The target is cytochrome C oxidase subunit I from Streptomyces, possibly just one domain of it.

Target sequence: MQAEREQAQREAEALCARLPWLTTGQAEDLTRHYTEQRLGLTRQALQAFADRAGRLRGEYEARYADLRRTLLRRHAVWACLLLASSIGVSTGATWLTR

Starting antibody Fv, heavy (HC) and light (LC) chains each numbered sequentially: VH: QVQLTESGPGLVAPSQSLSITCTVSGFSLTSYYVHWVRQPPGKGLEWLVVIMTGGTAYYNSALKSRLSISKDNSKSQVFLKMNSLQTDDTAMYYCARLYPENYWGQGTTLTVSS VL: DIELTQSPATLSVTPGDSVSLSCRASQSVGNYLHWYQQKSHESPRLLIKYASTLESGIPSRFSGSGSGTDFTLSINSVETEDFGMYFCQQVATREETFGGGTKLEIK

Modelled complex:
């Protein structure tokens, strides 16, 4: 952020050096407008990136939540199957020993 | 409110160096240029130097070999240095922001005398 | 570099008079010329920018004219607060220049 401002200022100063007919006031005005425009473009790019990242994070979180629910259902099914099997073996063993 | 305030040593011996500080408020040195102008007693104004927002400067060509300018953006201070002072460097020294609006400090007097 | 020659060096007038101050450049500065007033023990005050544009807050009795090398500051009906020094400044080049000044004094 501060480094970006300093870079924009150096770019504008280099441009003004190549335009020696500009007055000091014109060079100052150009530098200010160039710097503001350059920082504005950087903010627009960062905002677009942040928006895209936010959409991606939202999609990832939705997929993670869905996967987690699926895994929990599958663990619940497996646990129920294991419990039912244990009960069945125990019940079956009791009956057969009889 | 935009203000500029100069401070300097007041009295300096010949052949010595001058260092004057301009402290600004109400605006950022990252956005505006600052100029130095001097005025010998009873005489006219003489433009000395401008420092740009990125730190590059343009100097009065007759004085360029003796002048240097720098600034500290975080302290809102601009520093003027002049070497090899002579009695004819005695003057009121002003810092100013000239564009887009015109603001001047009240000036600081430098006397070069043995 | 560009030299600015102001004339007259001193102008003595009575309040109520109208006056004209001259500034002549050694080469063309287009309309890139400003006029300042400086009263005793004060910093300069901008009056006219770009040869003819009156700065905000400056009385309308002040006006500027000219382009190129010849410029005039006019004061219509001088008031007592107008006495002091007047300077022109060229800003056409990055090494800016002031004129030698015209003293406007009473009587």
């Amino acid at each position: 952020m501060q480094a970006e401002r300093e870079q924009a200022q150096r770019e504008a100063e280099a441009l003004c050096a190549r335009l020696p007919w500009l007055t000091t006031g014109q060079a100052e005005d150009l530098t200010r407008h160039y710097t503001e425009q350059r920082l504005g473009l950087t903010r627009q790019a960062l905002q677009a990136f942040a928006d895209r990242a936010g959409r991606l994070r939202g999609e990832y979180e939705a997929r993670y939540a869905d996967l987690r629910r699926t895994l929990l259902r599958r663990h619940a099914v497996w646990a129920c199957l294991l419990l039912a099997s244990s009960i069945g073996v125990s019940t079956g063993a009791t009956w057969l020993t009889r | 409110q935009v203000q500029l305030t100069e401070s300097g040593p007041g009295l300096v011996a010949p052949s010595q160096s001058l260092s004057i500080t301009c402290t600004v408020s109400g605006f950022s040195l990252t956005s505006y240029y600052v100029h130095w102008v001097r005025q010998p007693p009873g005489k006219g104004l003489e433009w000395l130097v401008v420092i740009m927002t990125g730190g590059t400067a343009y100097y009065n060509s007759a004085l360029k070999s003796r002048l240097s300018i720098s600034k500290d953006n975080s302290k809102s201070q601009v520093f003027l240095k002049m070497n090899s002072l002579q009695t004819d460097d005695t003057a009121m020294y002003y810092c100013a922001r000239l564009y887009p609006e015109n603001y001047w400090g009240q000036g600081t007097t430098l006397t070069v005398s043995s | 570099d560009i030299e600015l020659t102001q004339s007259p060096a001193t102008l003595s007038v009575t309040p109520g008079d109208s006056v004209s101050l001259s500034c002549r450049a050694s080469q063309s500065v287009g309309n890139y010329l400003h006029w300042y007033q400086q009263k005793s023990h004060e910093s300069p005050r901008l009056l006219i920018k770009y040869a003819s544009t009156l700065e905000s807050g400056i009385p309308s009795r002040f006006s500027g004219s000219g382009s190129g090398t010849d410029f005039t500051l006019s004061i219509n009906s001088v008031e007592t607060e107008d006495f002091g020094m007047y300077f022109c400044q060229q800003v056409a080049t990055r090494e800016e220049t002031f004129g030698g000044g015209t003293k406007l004094e009473i009587k």

All structures and binding effects here are computed, not measured.

What happens when HC S31D, M52W and Y99H, one in each heavy-chain CDR, enter the starting design? The trio is favored by the calculation and becomes the reference, the design to build on and compare against. The start has no reliable placement on the target. Now HC Asp31 forms a salt bridge with target Arg5, and its backbone hydrogen-bonds to Arg32. HC Trp52 lies against target Glu13, Cys16 and Ala27. HC His99 rests on target Gly25, Glu28 and Asp29, hydrogen-bonding to Asp29 and the Gly25 backbone. Individual contributions cannot be separated.

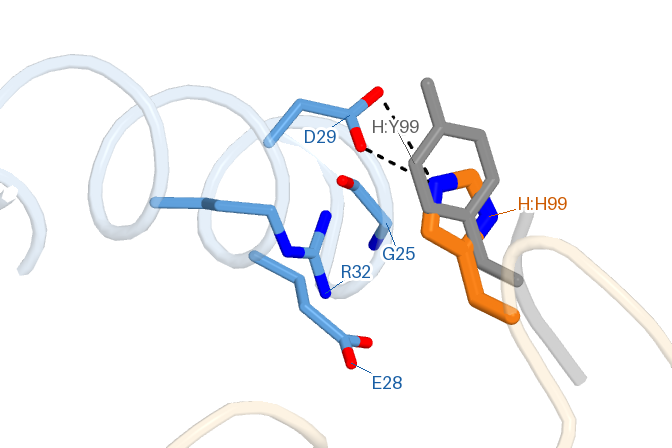
HC Y99H, with the old side chain gray, the new one orange, and target Gly25, Glu28, Asp29 and Arg32 blue. Throughout, dashed lines are the polar contacts of just the one model drawn; some don't hold up in repeat predictions, and the text doesn't count them.

How does HC W52I, in CDR-H2, fare? It is a far poorer predicted binder. The tryptophan's packing against target Glu13, Cys16 and Ala27 gives way to a complex the model cannot place with confidence. Isoleucine is also hydrophobic, but its short, branched side chain probably cannot cover the same surface.

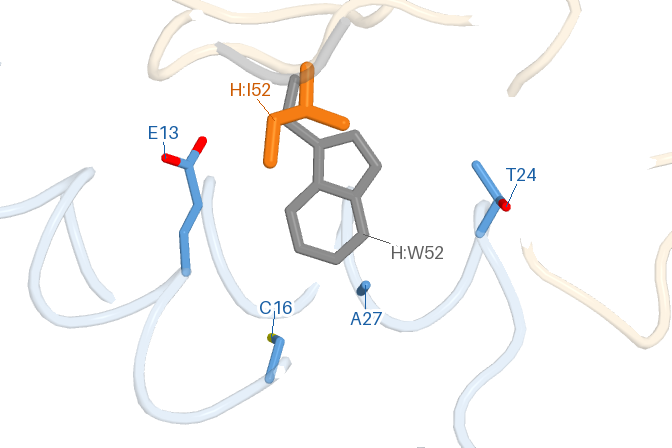
HC W52I beside target Glu13, Cys16, Thr24 and Ala27.

What comes of pairing HC Y33R in CDR-H1 with LC R94Y in CDR-L3? The pair is computed to be strongly unfavorable. In the reference, HC Tyr33 lies against target Thr24 and Glu28 and hydrogen-bonds with Ala27 and Glu28, while LC Arg94 hydrogen-bonds to the backbone of target Cys16, Leu19 and Leu22. The variant has no dependable pose, and either replacement could be responsible.

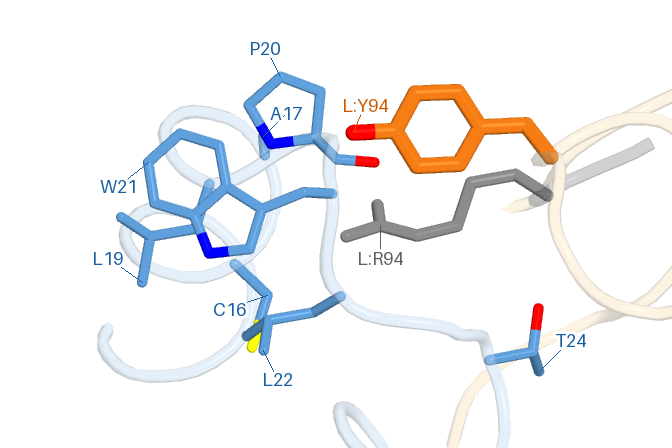
LC R94Y overlaid on the reference pose, near target Cys16, Leu19 and Leu22.

What does HC W52Y do? Predicted binding is about the same, and tryptophan stays. Tyrosine keeps the packing on target Glu13 and Ala27 but loses Cys16, while LC Arg94 gains contact with target Leu22. Set beside isoleucine, this suggests that a flat aromatic ring is what matters here.

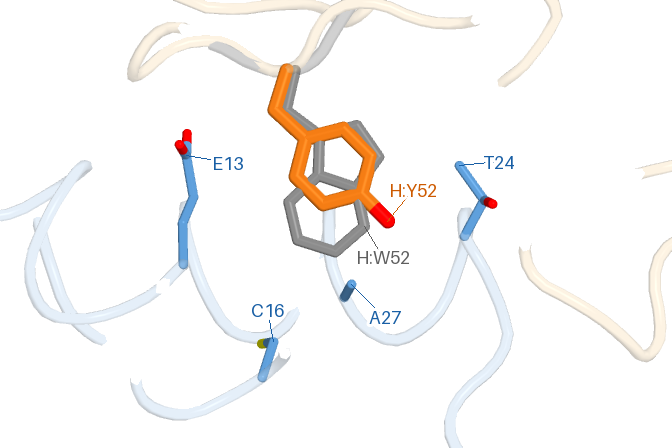
HC W52Y with target Glu13, Cys16, Thr24 and Ala27.

How does LC V91Q, in CDR-L3, compare? It is inferior by the score and is dropped. Valine only grazes target Thr23, and the longer, polar glutamine only grazes Thr23 and Thr24. Such faint contacts do not explain the decline.

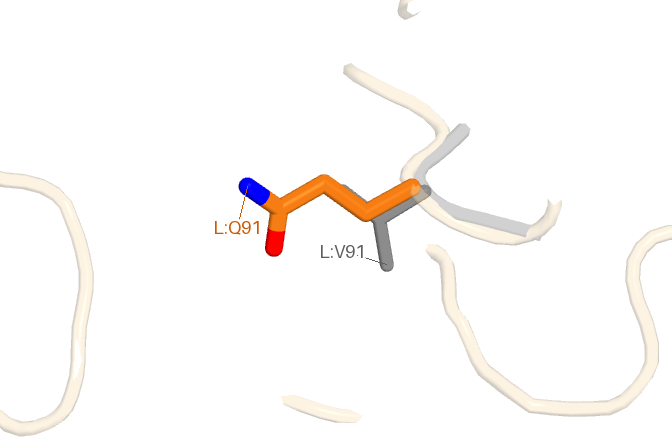
LC V91Q, with no target residue near enough to be drawn.

What follows from HC T56S in CDR-H2 together with HC H99Y? The calculation finds little difference, so the reference stands. Serine retains a hydroxyl and, like threonine, hydrogen-bonds to target Glu13 through side chain and backbone. HC Tyr99 still covers target Gly25, Glu28 and Asp29 but lacks the histidine's hydrogen bonds. Unless the replacements offset each other, those bonds appear dispensable when a ring remains.

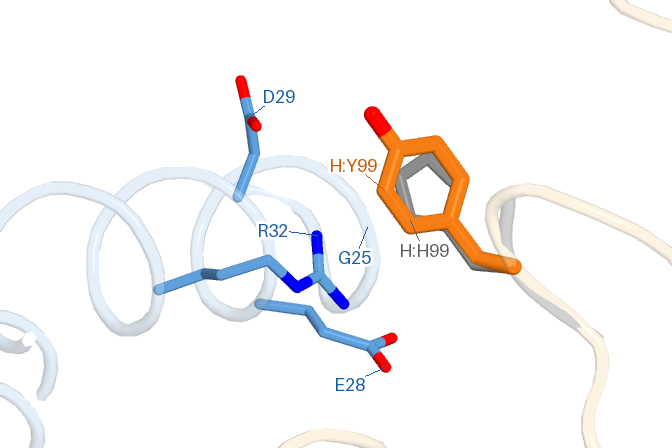
HC H99Y facing target Gly25, Glu28, Asp29 and Arg32.

Where do HC D31Y and H99N lead? This variant is much less likely to bind, by the model, and its placement is uncertain. Tyrosine lacks the charge that pairs HC Asp31 with target Arg5. Asparagine can hydrogen-bond but has no ring to lay over target Gly25, Glu28 and Asp29. Either loss might account for the result.

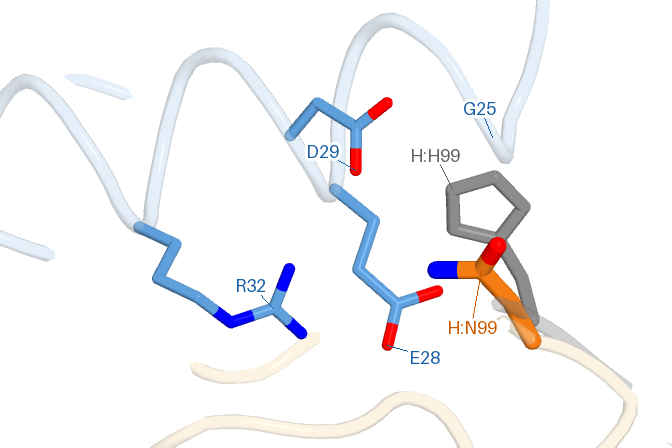
HC H99N superimposed on the reference pose, with target Gly25, Glu28, Asp29 and Arg32.

What is the effect of HC D31W, Y33K and H35T, all in CDR-H1? The set is heavily disfavored by the calculation, and no credible pose emerges. It removes the acid that meets target Arg5, the ring on Thr24 and Glu28, and a histidine that just brushes Thr24. The first two look more consequential, though neither is isolated.

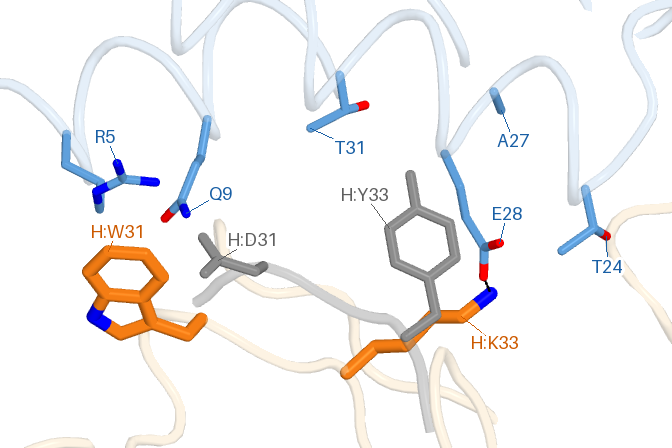
HC Y33K and D31W among target Arg5, Gln9, Thr24, Ala27, Glu28 and Thr31.

How does LC R94S perform alone? It makes a much poorer predicted binder, with no settled placement. Arginine reaches the backbone of target Cys16, Leu19 and Leu22, where a helix ends and turns into a loop. Such sites typically expose carbonyl oxygens, which suit a long, positively charged hydrogen-bond donor. Serine is presumably too short to span them.

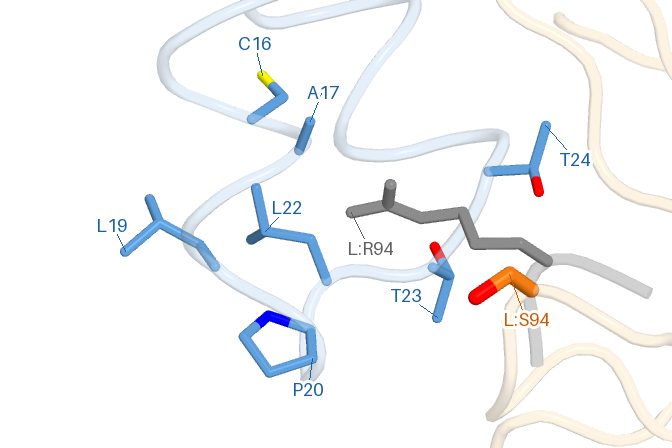
LC R94S near target Cys16, Leu19, Pro20 and Leu22.

What about HC T30S, in CDR-H1, combined with HC G54S, in CDR-H2? The combination is superior by the score and becomes the reference. HC Ser30 keeps the backbone hydrogen bond to target Gln9. HC Ser54 retains glycine's backbone bond to target Glu13, adds a side-chain bond to it, and packs against Arg10.

Nearby, HC Tyr33 trades its bonds to the target Ala27 and Glu28 backbone for packing and a hydrogen bond with Glu13, and HC Thr56 loses its backbone bond to Glu13. The added hydroxyl at HC 54 plausibly helps by donating to that carboxylate, but it is not tested alone.

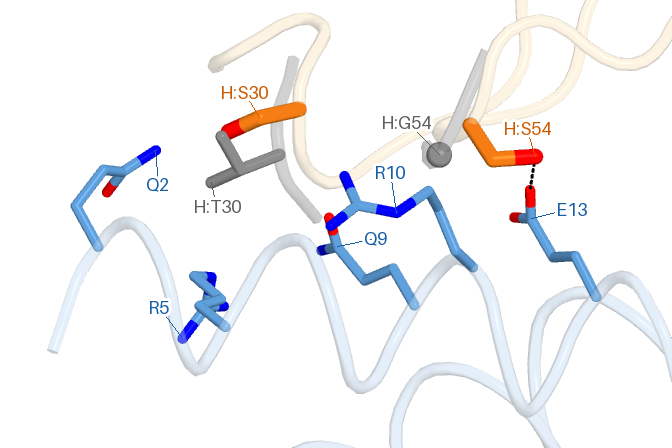
HC G54S and T30S with target Gln2, Arg5, Gln9, Arg10 and Glu13.

How do the adjacent replacements HC W52I, T53W and S54T work out? They are computed to be very unfavorable, leaving no trustworthy pose. In the reference, all three residues engage target Glu13, HC Trp52 by packing and HC Thr53 and Ser54 by hydrogen bonds. Since W52I is already damaging alone, little can be concluded about the other two.

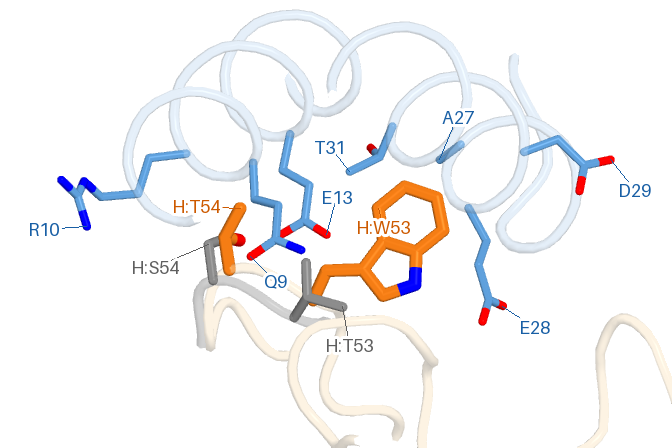
HC T53W and S54T laid onto the reference pose, near target Gln9, Arg10, Glu13 and Thr31.

What does HC T53M, in CDR-H2, bring? The design is more likely to bind, by the model, and takes over as the reference. Methionine gives up threonine's side-chain hydrogen bond to target Glu13, keeps the backbone one, and reaches Gln9, Thr31 and Arg32. HC Tyr33 also gains packing on target Ala27. A flexible nonpolar chain can nestle against the carbon portions of polar residues, which apparently outweighs the lost bond.

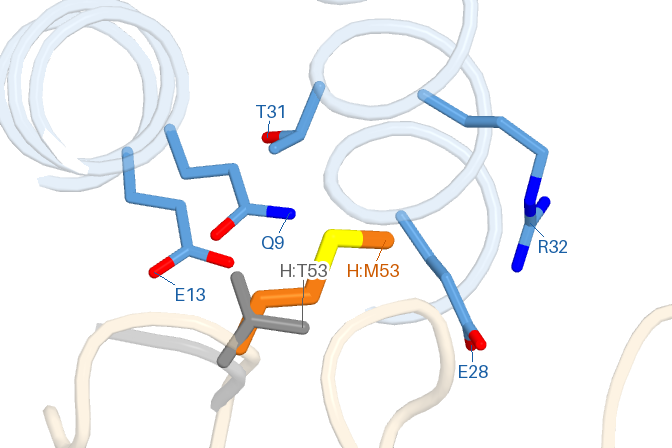
HC T53M amid target Gln9, Glu13, Glu28, Thr31 and Arg32.

How does the model respond to HC Y33E? The replacement is strongly disfavored by the calculation. Tyrosine packs against target Glu13, Thr24, Ala27 and Glu28 and hydrogen-bonds to both glutamates, whereas the variant cannot be reliably positioned. Charge repulsion may contribute, but the variants with arginine or lysine here also fare badly, albeit with other replacements. Loss of the ring is a possible common cause.

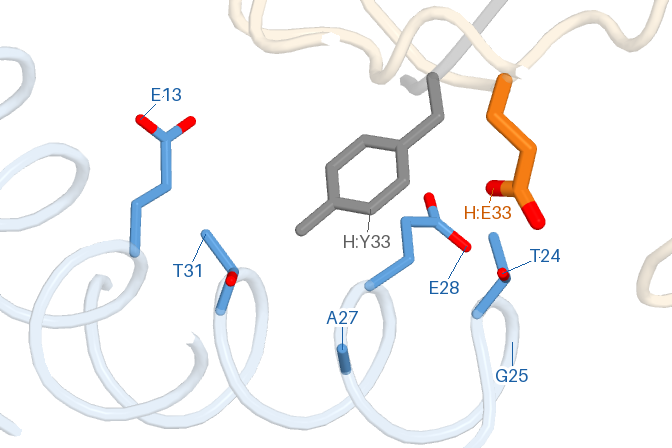
HC Y33E surrounded by target Glu13, Thr24, Ala27 and Glu28.

What results from HC W52L and Y58H in CDR-H2, plus LC Y32I in CDR-L1? The variant is far inferior by the score. HC Leu52 holds on to target Glu13 but loses Cys16 and Ala27, and HC His58 lacks tyrosine's faint touch on Ala17. LC Ile32 merely skims target Thr23, where tyrosine packs against it and hydrogen-bonds to Gln26. HC Tyr33 also loses Glu13 and Ala27. Smaller side chains seem to thin the interface, though no single one can be blamed.

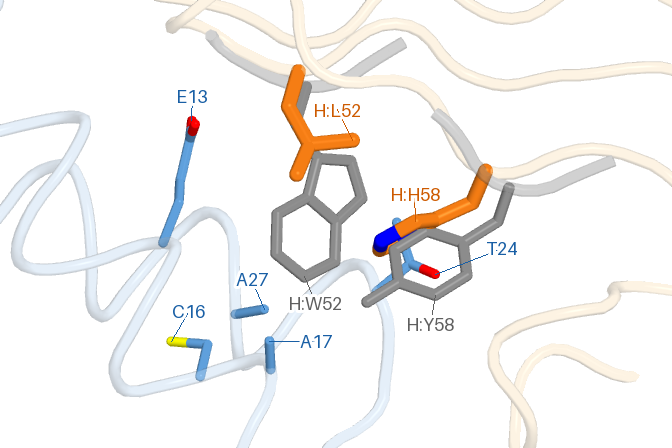
HC W52L and Y58H with target Glu13, Cys16, Ala17, Thr24 and Ala27.

What happens with LC R94T and E96D, both in CDR-L3? The pair yields a far poorer predicted binder with no convincing pose. LC Glu96 only brushes target Thr24, so losing the arginine's bonds to the Cys16, Leu19 and Leu22 backbone is the likelier cause, as the serine trial suggests.

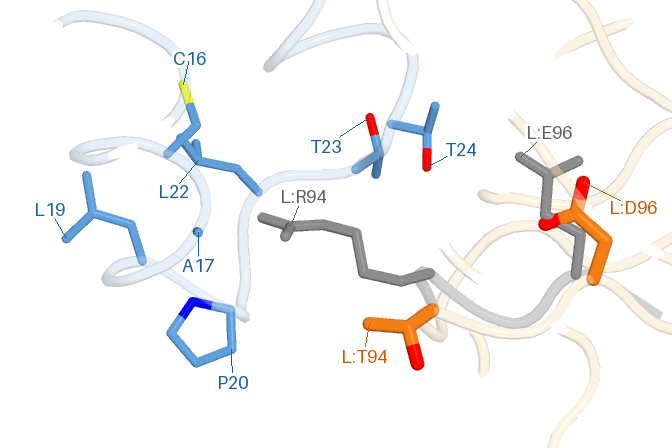
LC R94T and E96D placed on the reference pose, near target Cys16, Leu19, Leu22 and Thr24.

The best design overall carries HC T30S, S31D, M52W, T53M, G54S and Y99H. It is a far better predicted binder than the start, with a moderately confident interface.

Final sequence: VH: QVQLTESGPGLVAPSQSLSITCTVSGFSLSDYYVHWVRQPPGKGLEWLVVIWMSGTAYYNSALKSRLSISKDNSKSQVFLKMNSLQTDDTAMYYCARLHPENYWGQGTTLTVSS VL: DIELTQSPATLSVTPGDSVSLSCRASQSVGNYLHWYQQKSHESPRLLIKYASTLESGIPSRFSGSGSGTDFTLSINSVETEDFGMYFCQQVATREETFGGGTKLEIK

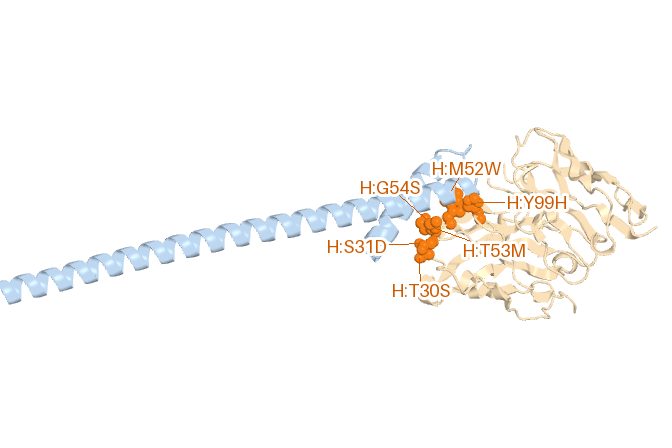
The final complex, with the target pale blue, the binder pale orange, and side chains that differ from the start as orange spheres.

For this target, the predictions favor aromatic rings at HC 33 and 52, against the surface around target Glu13 and Ala27: tyrosine at 33, and tryptophan or tyrosine at 52. They also favor arginine at LC 94 for the backbone of target Cys16, Leu19 and Leu22, and methionine at HC 53 to reach Gln9, Thr31 and Arg32.

Evidence from combined replacements supports aspartate at HC 31 opposite target Arg5, serine at HC 54 beside Glu13, histidine or tyrosine at HC 99 over Gly25, Glu28 and Asp29, and tyrosine at LC 32 by Thr23 and Gln26. The predictions argue against aliphatic residues at HC 52, charges at HC 33, short side chains at LC 94 and glutamine at LC 91.